The surface this binder covers is a basic, partly greasy patch: one edge strand with leucines and an isoleucine spaced between arginines and lysines, a neighbouring strand behind it, and a helix beside it that offers more positive charge. The target is the bacterial large ribosomal subunit protein bL17, and the binder is a nanobody. Both sequences are below, and residues are counted straight along each chain, not by an antibody numbering scheme.

Target, bL17: MRHRKKGRSLSRTASHRKATLRNMATSLFRHERIETTTAKAKELRPYAERLITMARRGDLHSRRLAARHVADREVLGKLFTDIAPRFQERPGGYTRILKLGHRKGDAAEMALIELVERTDA

Starting nanobody: QVQLQESGGGLVQAGGSLRLSCAASGSISGFTHLGWYRQAPGKLRELVAAILSGGFTYYADSVKGRFTISRDNAKNTVYLQMNSLKAEDTAVYYCNANNDGYRDDEDYWGQGTQVTVSS

The two are predicted to dock like this:
Amino acid sequence: MRHRKKGRSLSRTASHRKATLRNMATSLFRHERIETTTAKAKELRPYAERLITMARRGDLHSRRLAARHVADREVLGKLFTDIAPRFQERPGGYTRILKLGHRKGDAAEMALIELVERTDA
Amino acid sequence: QVQLQESGGGLVQAGGSLRLSCAASGSISGFTHLGWYRQAPGKLRELVAAILSGGFTYYADSVKGRFTISRDNAKNTVYLQMNSLKAEDTAVYYCNANNDGYRDDEDYWGQGTQVTVSS
């Protein structure tokens, strides 16, 4: 019982969470700043930063790996040729989270997550 | 650790102006986030304005065009110039600084300053 029901639920939840993370990461690299819930921003940060680390390596293997997460070819190109070079001298900490307060509807705490080195100032 | 102290709050008529100051006990040049939040009675705290790295400024929609955030690194001070004040701007205003380029769990907050806008 536990094996069948729990396993499928966790697997479907993990797939949905991964799809959400891919979309948010793509949006983050496209716009360099996005607004989402604080919980999602905290989940996105390590995911997006690993992708930037891959792009800093810049080799073909890393590009193939990153392409599994950033399907948009324009955004993937931007990640490797524009975003990652900004961080070559930085050991980590490529993003920052700013808490915005609560939205009216469900009172969820909202946050802005952005790249610490931006071109769209 | 850094301590923040707000000043410049008070009572002002609608349409008036106030300038809030936030004095830091240490250098503010290294912070990745410098901002002002406010909390009205019975409401949740909301971000009003922030200075981020690269000189980017953020303003809540309700204050755009009326409020201006700025800083003076030599004086370790953050300012909020509030113009064309409205009754809805009545709140306790808090200064915030954050070093979190890598972590999001260490905020520095002032004790707050009351702004009251009378009609």

The structures and the effects described here are all computed, with each effect resting on how a prediction model scores the interface; nothing has been measured in a lab.

On the target, the strand runs from Arg96 to Arg103, Leu112 and Glu114 belong to the neighbouring strand region, and the helix contributes Lys42, Arg45, Pro46 and Glu49. In the starting model, the binder's framework Leu47 packs on target Leu98 and Leu100 and pairs backbone to backbone with Leu100. Binder Tyr37 hydrogen-bonds to the backbone of target Lys99, and Leu44 packs on target His102. From the loops, His33 (CDR1) sits on Leu98, Leu52 (CDR2) packs on Arg96 and Leu98, and Asp100 (CDR3) forms a salt bridge with Arg45. Each candidate below is compared with the reference, meaning the best design so far.

The first candidate carries G54I, in CDR2. It is predicted to bind more weakly, so the starting design stays the reference. Gly54 has no steady contact with the target, and the model doesn't settle on a position for Ile54 either. The contacts therefore don't explain the drop.

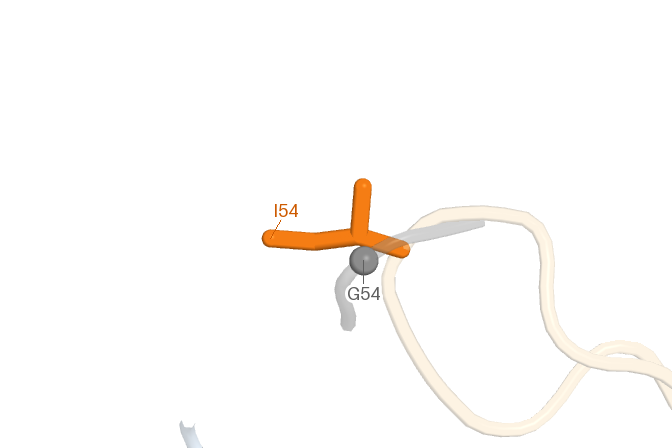
Close-up of G54I, with the old side chain in gray and the new one in orange; no target residue (these would be blue) is close enough to be drawn. Only one of the repeated predictions is pictured each time, with dashes for its possible hydrogen bonds; the text goes by what most predictions agree on, which may be fewer bonds.

Next comes S53F+G101S, one mutation in CDR2 and one in CDR3. Together they are expected to hurt binding, and the reference is unchanged. Neither Ser53 nor Gly101 makes a steady contact beforehand, and neither replacement is placed reliably afterwards. An exposed phenylalanine with no dependable partner is unlikely to earn much, but that is an inference, and the pair can't be split.

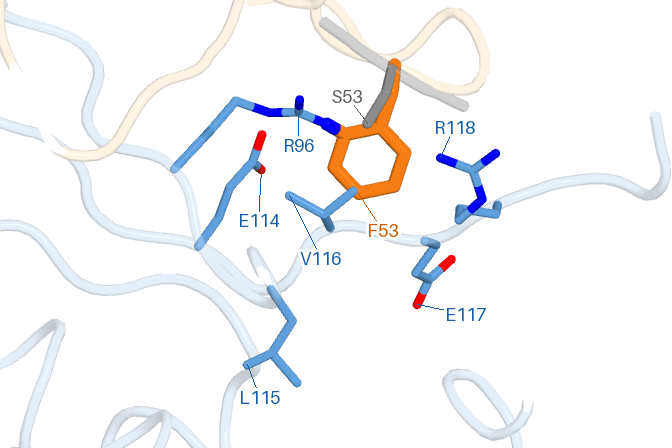
Close-up of S53F, with target residues Arg96, Glu114, Leu115, Val116, Glu117 and Arg118 drawn.

The candidate L52F+Y102L changes CDR2 and CDR3 at once. It is predicted to bind more tightly and becomes the new reference. Phe52 packs on the same two target residues as Leu52 did, Arg96 and Leu98. Tyr102 only grazes Arg45 and Gly93, and Leu102 keeps just the light touch on Arg45. A broader aromatic face over Leu98 and Arg96 may be part of the gain, though the contact lists barely differ and nothing here separates the two mutations.

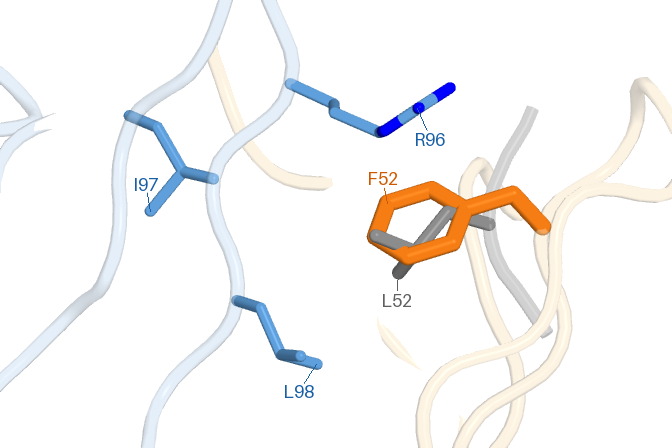
Close-up of L52F, with the old binder laid onto the new pose and target residues Arg96, Ile97 and Leu98 drawn.

H33Y, in CDR1, is tested on that new reference. This single mutation is also expected to help, and it is carried forward. In the reference, His33 lies only loosely against target Ile97 and Leu98. Tyr33 packs properly on Leu98, and its side chain hydrogen-bonds to the backbone of Lys99. Tyrosine plausibly suits the spot because it has an aromatic ring for the leucine and a polar end for the strand's backbone.

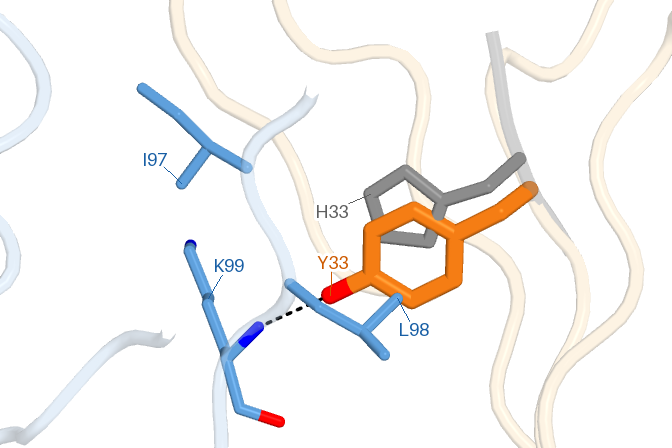
Close-up of H33Y, with target residues Ile97, Leu98 and Lys99 drawn.

What about A50T, at the base of CDR2? The candidate is predicted to bind far more weakly, and the reference stays as it was. Ala50 packs directly on target Leu98, whereas the model has no trustworthy placement for Thr50. The likely reason is size: a small side chain fits closely against Leu98, and a bulkier one may not.

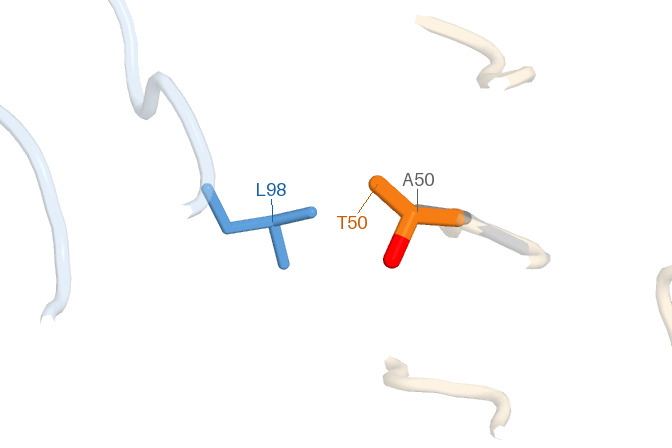
Close-up of A50T, with the variant laid onto the earlier design's pose and target residue Leu98 drawn.

F56R+R103Y pairs a CDR2 mutation with a CDR3 one. The predicted binding is about the same, so the reference is kept. Phe56 packs on target Arg96; Arg56 instead puts a like charge near Arg96 and packs on Ala121. Position 103 has no steady target contact before or after, while the unchanged Leu102 now packs on Arg45. One reading is that the new contacts roughly pay for the lost packing and the charge clash.

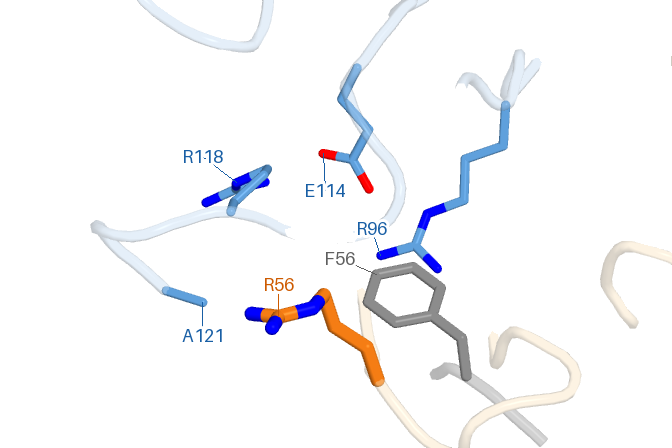
Close-up of F56R, with target residues Arg96, Glu114, Arg118 and Ala121 drawn.

With N98R+D100S, both mutations fall in CDR3. Binding is predicted to be far weaker, and the reference holds. Asn98 touches target Lys99 lightly, and Asp100 forms salt bridges with Lys42 and Arg45; neither new side chain is confidently positioned. Arg98 would bring positive charge towards an already positive surface, which is a plausible cost, but this candidate alone can't say which mutation does the damage.

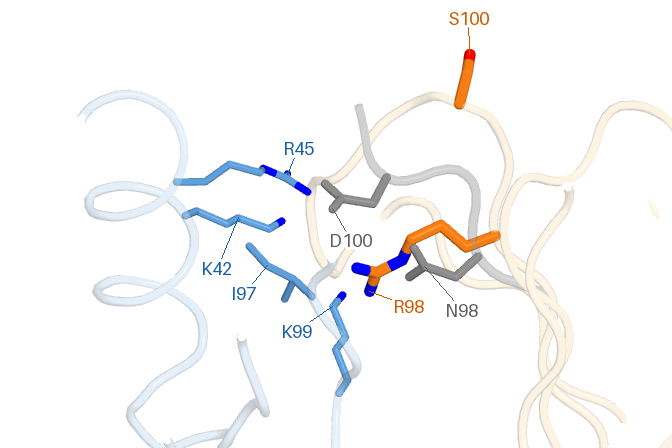
Close-up of N98R and D100S, with the variant laid onto the earlier design's pose and target residues Lys42, Arg45, Ile97 and Lys99 drawn.

F56W+Y58I changes two aromatic residues of CDR2. The pair is expected to hurt badly, and it is not carried forward. In the reference, Phe56 packs on target Arg96 and Tyr58 packs on Leu98 and Leu112. Trp56 moves over to Arg33, and Ile58 merely brushes Arg33, Leu98 and Leu112. Elsewhere, Leu102 picks up packing on Lys42 and Ile97, but Tyr33 loses its hydrogen bond to the Lys99 backbone and Asp105 loses its salt bridge with Lys42. A likely factor is that isoleucine lacks the broad ring that covers the two leucines, though the tryptophan may share the blame.

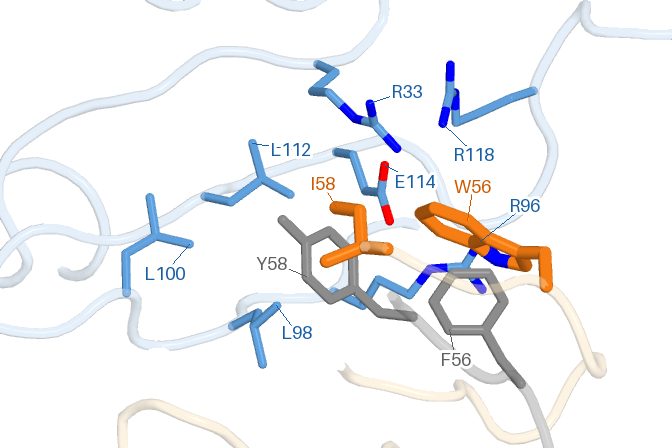
Close-up of F56W and Y58I, with target residues Arg33, Arg96, Leu98, Leu100, Leu112, Glu114 and Arg118 drawn.

A50P+D100N returns to the base of CDR2 and adds a CDR3 mutation. The candidate is predicted to bind far more weakly, leaving the reference in place. Ala50's packing on Leu98 and Asp100's salt bridges with Lys42 and Arg45 are both replaced by side chains the model can't place with certainty. Proline is bulkier than alanine, so crowding against Leu98 is a reasonable suspicion, but the two mutations are not separated.

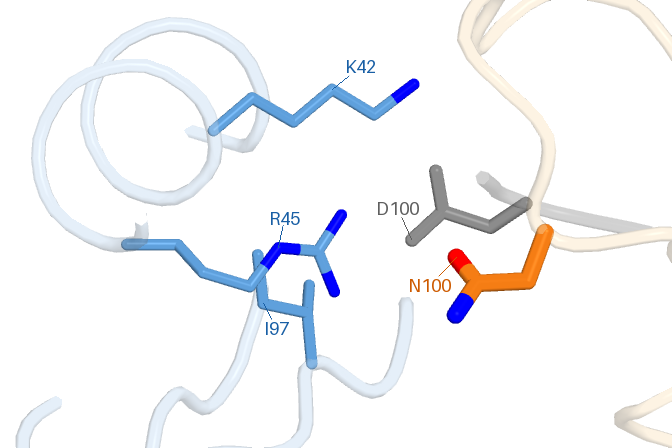
Close-up of D100N, with the variant laid onto the earlier design's pose and target residues Lys42, Arg45 and Ile97 drawn.

In D105F+D107K, two acidic residues late in CDR3 are replaced. A large loss of binding is predicted, and the reference is unchanged. Asp105 forms salt bridges with target Lys42 and Lys99. Asp107 has one with Lys99 too, although it also sits near the like-charged Glu109. Neither Phe105 nor Lys107 gets a reliable position. Removing two negative charges from beside lysines, and adding a positive one, is the probable reason; how much each mutation contributes is unknown.

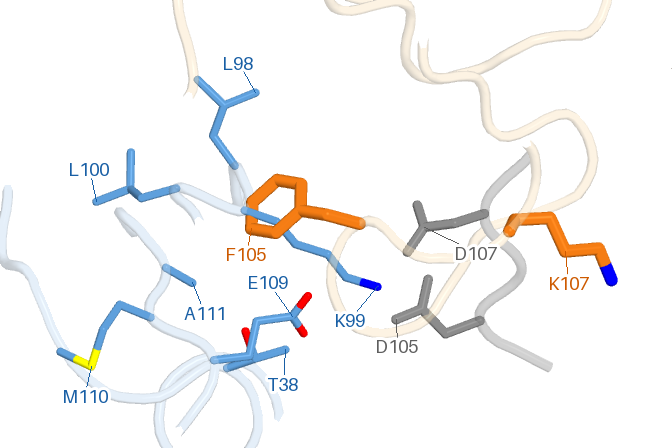
Close-up of D105F and D107K, with the variant laid onto the earlier design's pose and target residues Thr38, Leu98, Lys99, Leu100, Glu109, Met110 and Ala111 drawn.

A50I puts a purely greasy side chain at position 50. It is expected to hurt a great deal, so Ala50 stays in the reference. Ala50 packs on target Leu98, and Ile50 has no clear placement. Isoleucine is as hydrophobic as this neighbour could ask for, so bulk, rather than polarity, looks like the problem.

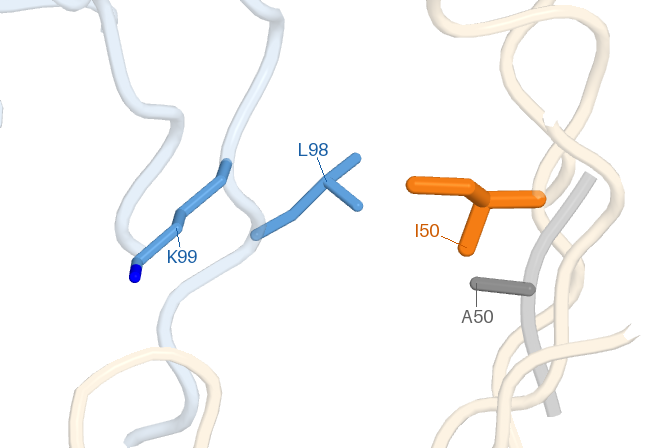
Close-up of A50I, with target residues Leu98 and Lys99 drawn.

Y33A cuts the CDR1 tyrosine back to a methyl group. The predicted binding is far weaker, and the reference keeps Tyr33. That tyrosine packs on Leu98 and hydrogen-bonds to the Lys99 backbone, while the model is unsure where Ala33 ends up. Alanine is too small to cover the leucine in the same way and has no side-chain hydrogen bond to offer, which probably accounts for the loss.

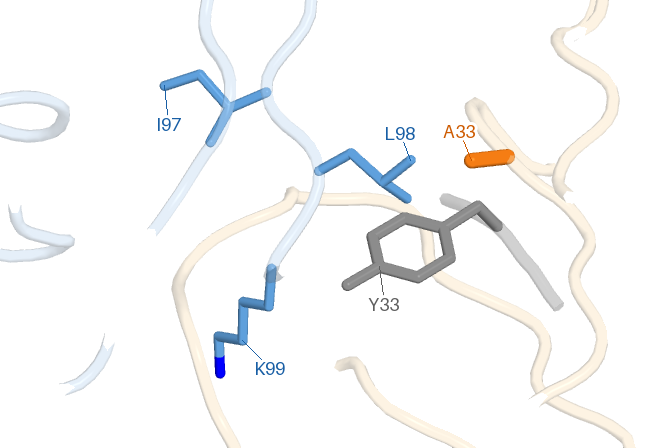
Close-up of Y33A, with target residues Ile97, Leu98 and Lys99 drawn.

Y58W swaps one aromatic for a larger one in CDR2. This candidate, too, is predicted to bind far more weakly, and the reference stands. Tyr58 packs on target Leu98 and Leu112; Trp58 is not modelled with confidence. Since the ring character is kept, the extra size of tryptophan is the likelier difficulty.

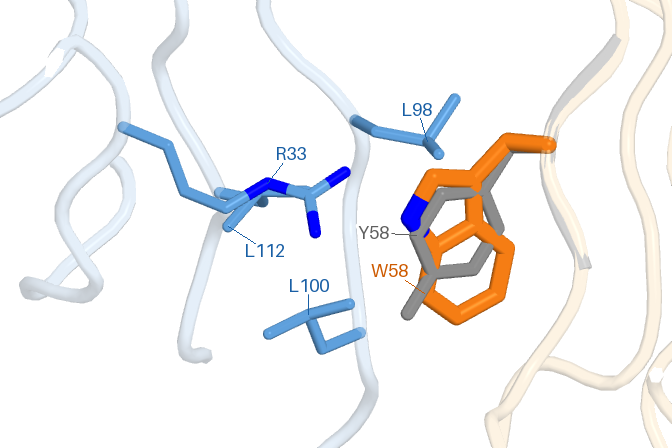
Close-up of Y58W, with the variant laid onto the earlier design's pose and target residues Arg33, Leu98, Leu100 and Leu112 drawn.

D100S is now tried by itself in CDR3. Predicted binding hardly changes, and the reference is retained. Asp100's salt bridges with Lys42 and Arg45 give way to a light touch on Arg45 by Ser100. The charge at this position therefore seems to add little in the model. It also sheds light on N98R+D100S, tested on the same reference: the heavy predicted loss there most likely comes from Arg98.

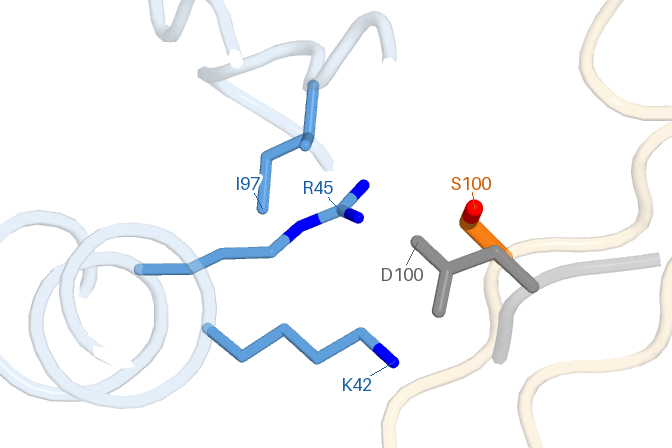
Close-up of D100S, with target residues Lys42, Arg45 and Ile97 drawn.

D100Q+G101T changes two adjacent CDR3 residues. The pair is predicted to bind more tightly and becomes the reference. Gln100 gives up the salt bridges, but its side chain hydrogen-bonds to Arg45 and to the backbone of Ile97, and it packs on both residues. Thr101, where glycine had no steady contact, makes a hydrogen bond to Arg45 through its own backbone. Leu102 does the same and also packs on Arg45 and Pro46. A longer, polar but uncharged side chain may suit this spot by reaching both partners, though the credit belongs to the pair.

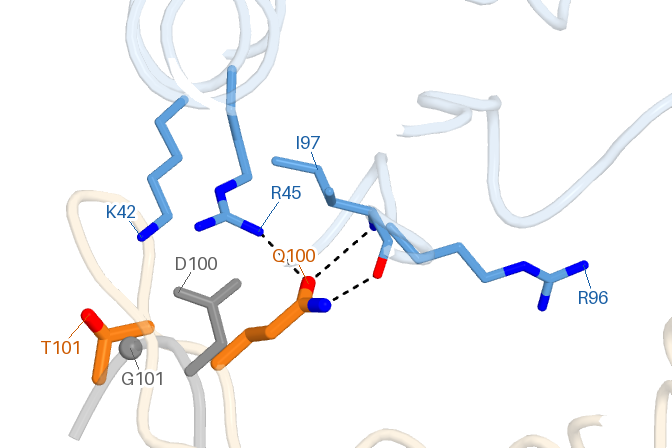
Close-up of D100Q and G101T, with target residues Lys42, Arg45, Arg96 and Ile97 drawn.

Y33V+F56Q alters CDR1 and CDR2 together. It is expected neither to help nor to hurt noticeably, so the reference remains. Val33 only skims Ile97 and Leu98 and loses the hydrogen bond to the Lys99 backbone, while Gln56 trades Phe56's packing on Arg96 for a hydrogen bond to it. That new bond may offset part of what is lost at position 33, but the pair leaves this open.

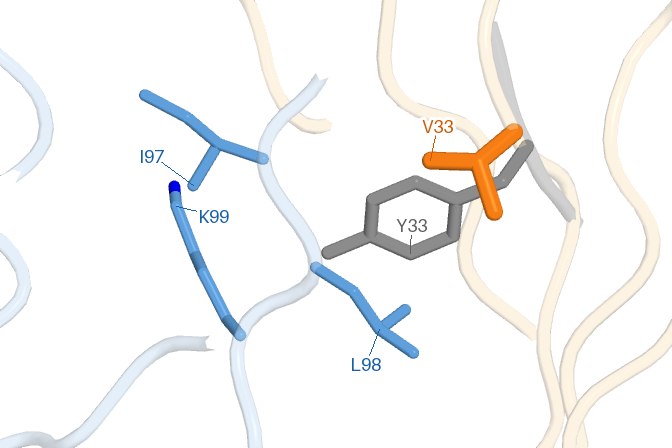
Close-up of Y33V, with target residues Ile97, Leu98 and Lys99 drawn.

The best design overall is therefore the reference set by D100Q+G101T, which also carries L52F, Y102L and H33Y. It is predicted to bind far more tightly than the starting nanobody, and its modelled interface is confident.

Final nanobody: QVQLQESGGGLVQAGGSLRLSCAASGSISGFTYLGWYRQAPGKLRELVAAIFSGGFTYYADSVKGRFTISRDNAKNTVYLQMNSLKAEDTAVYYCNANNQTLRDDEDYWGQGTQVTVSS

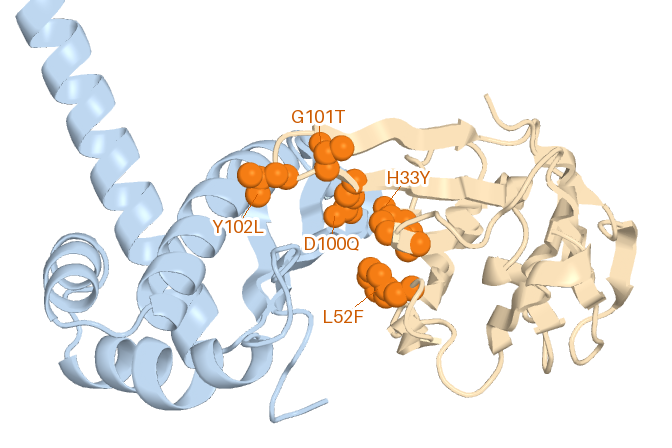
The whole final complex, with the target in pale blue, the binder in pale orange, and the side chains that differ from the start shown as orange spheres.

So what does this patch of bL17 want from a binder? The predictions favor a greasy, closely fitted centre over target Leu98. Position 50 should stay small: threonine and isoleucine each cost a lot alone, and proline did so in a pair. Position 58 favors tyrosine, since tryptophan was heavily penalised alone and isoleucine in company. Tyrosine at 33 is favored over histidine or alanine, yet valine was tolerated alongside F56Q, so its hydrogen bond may not be essential. Phenylalanine at 52 is a sound choice, with the caveat that it arrived together with Y102L. Position 56 is more forgiving: arginine and glutamine both came out level in pairs.

Around that centre, the predictions favor matching the target's positive charge with care. Keep Asp105 and Asp107 facing Lys42 and Lys99, and avoid adding positive charge at position 98. Position 100 doesn't need an acid: serine holds level, and glutamine, together with Thr101, is predicted to do better by engaging Arg45 and the Ile97 backbone. In the final model, Leu102 adds packing on Arg45, Pro46 and Glu49, so a greasy residue there looks worth keeping. Finally, be wary of bulk at positions 53 and 54, where the mutations tried gained no dependable contact, though the evidence at 53 comes from a pair.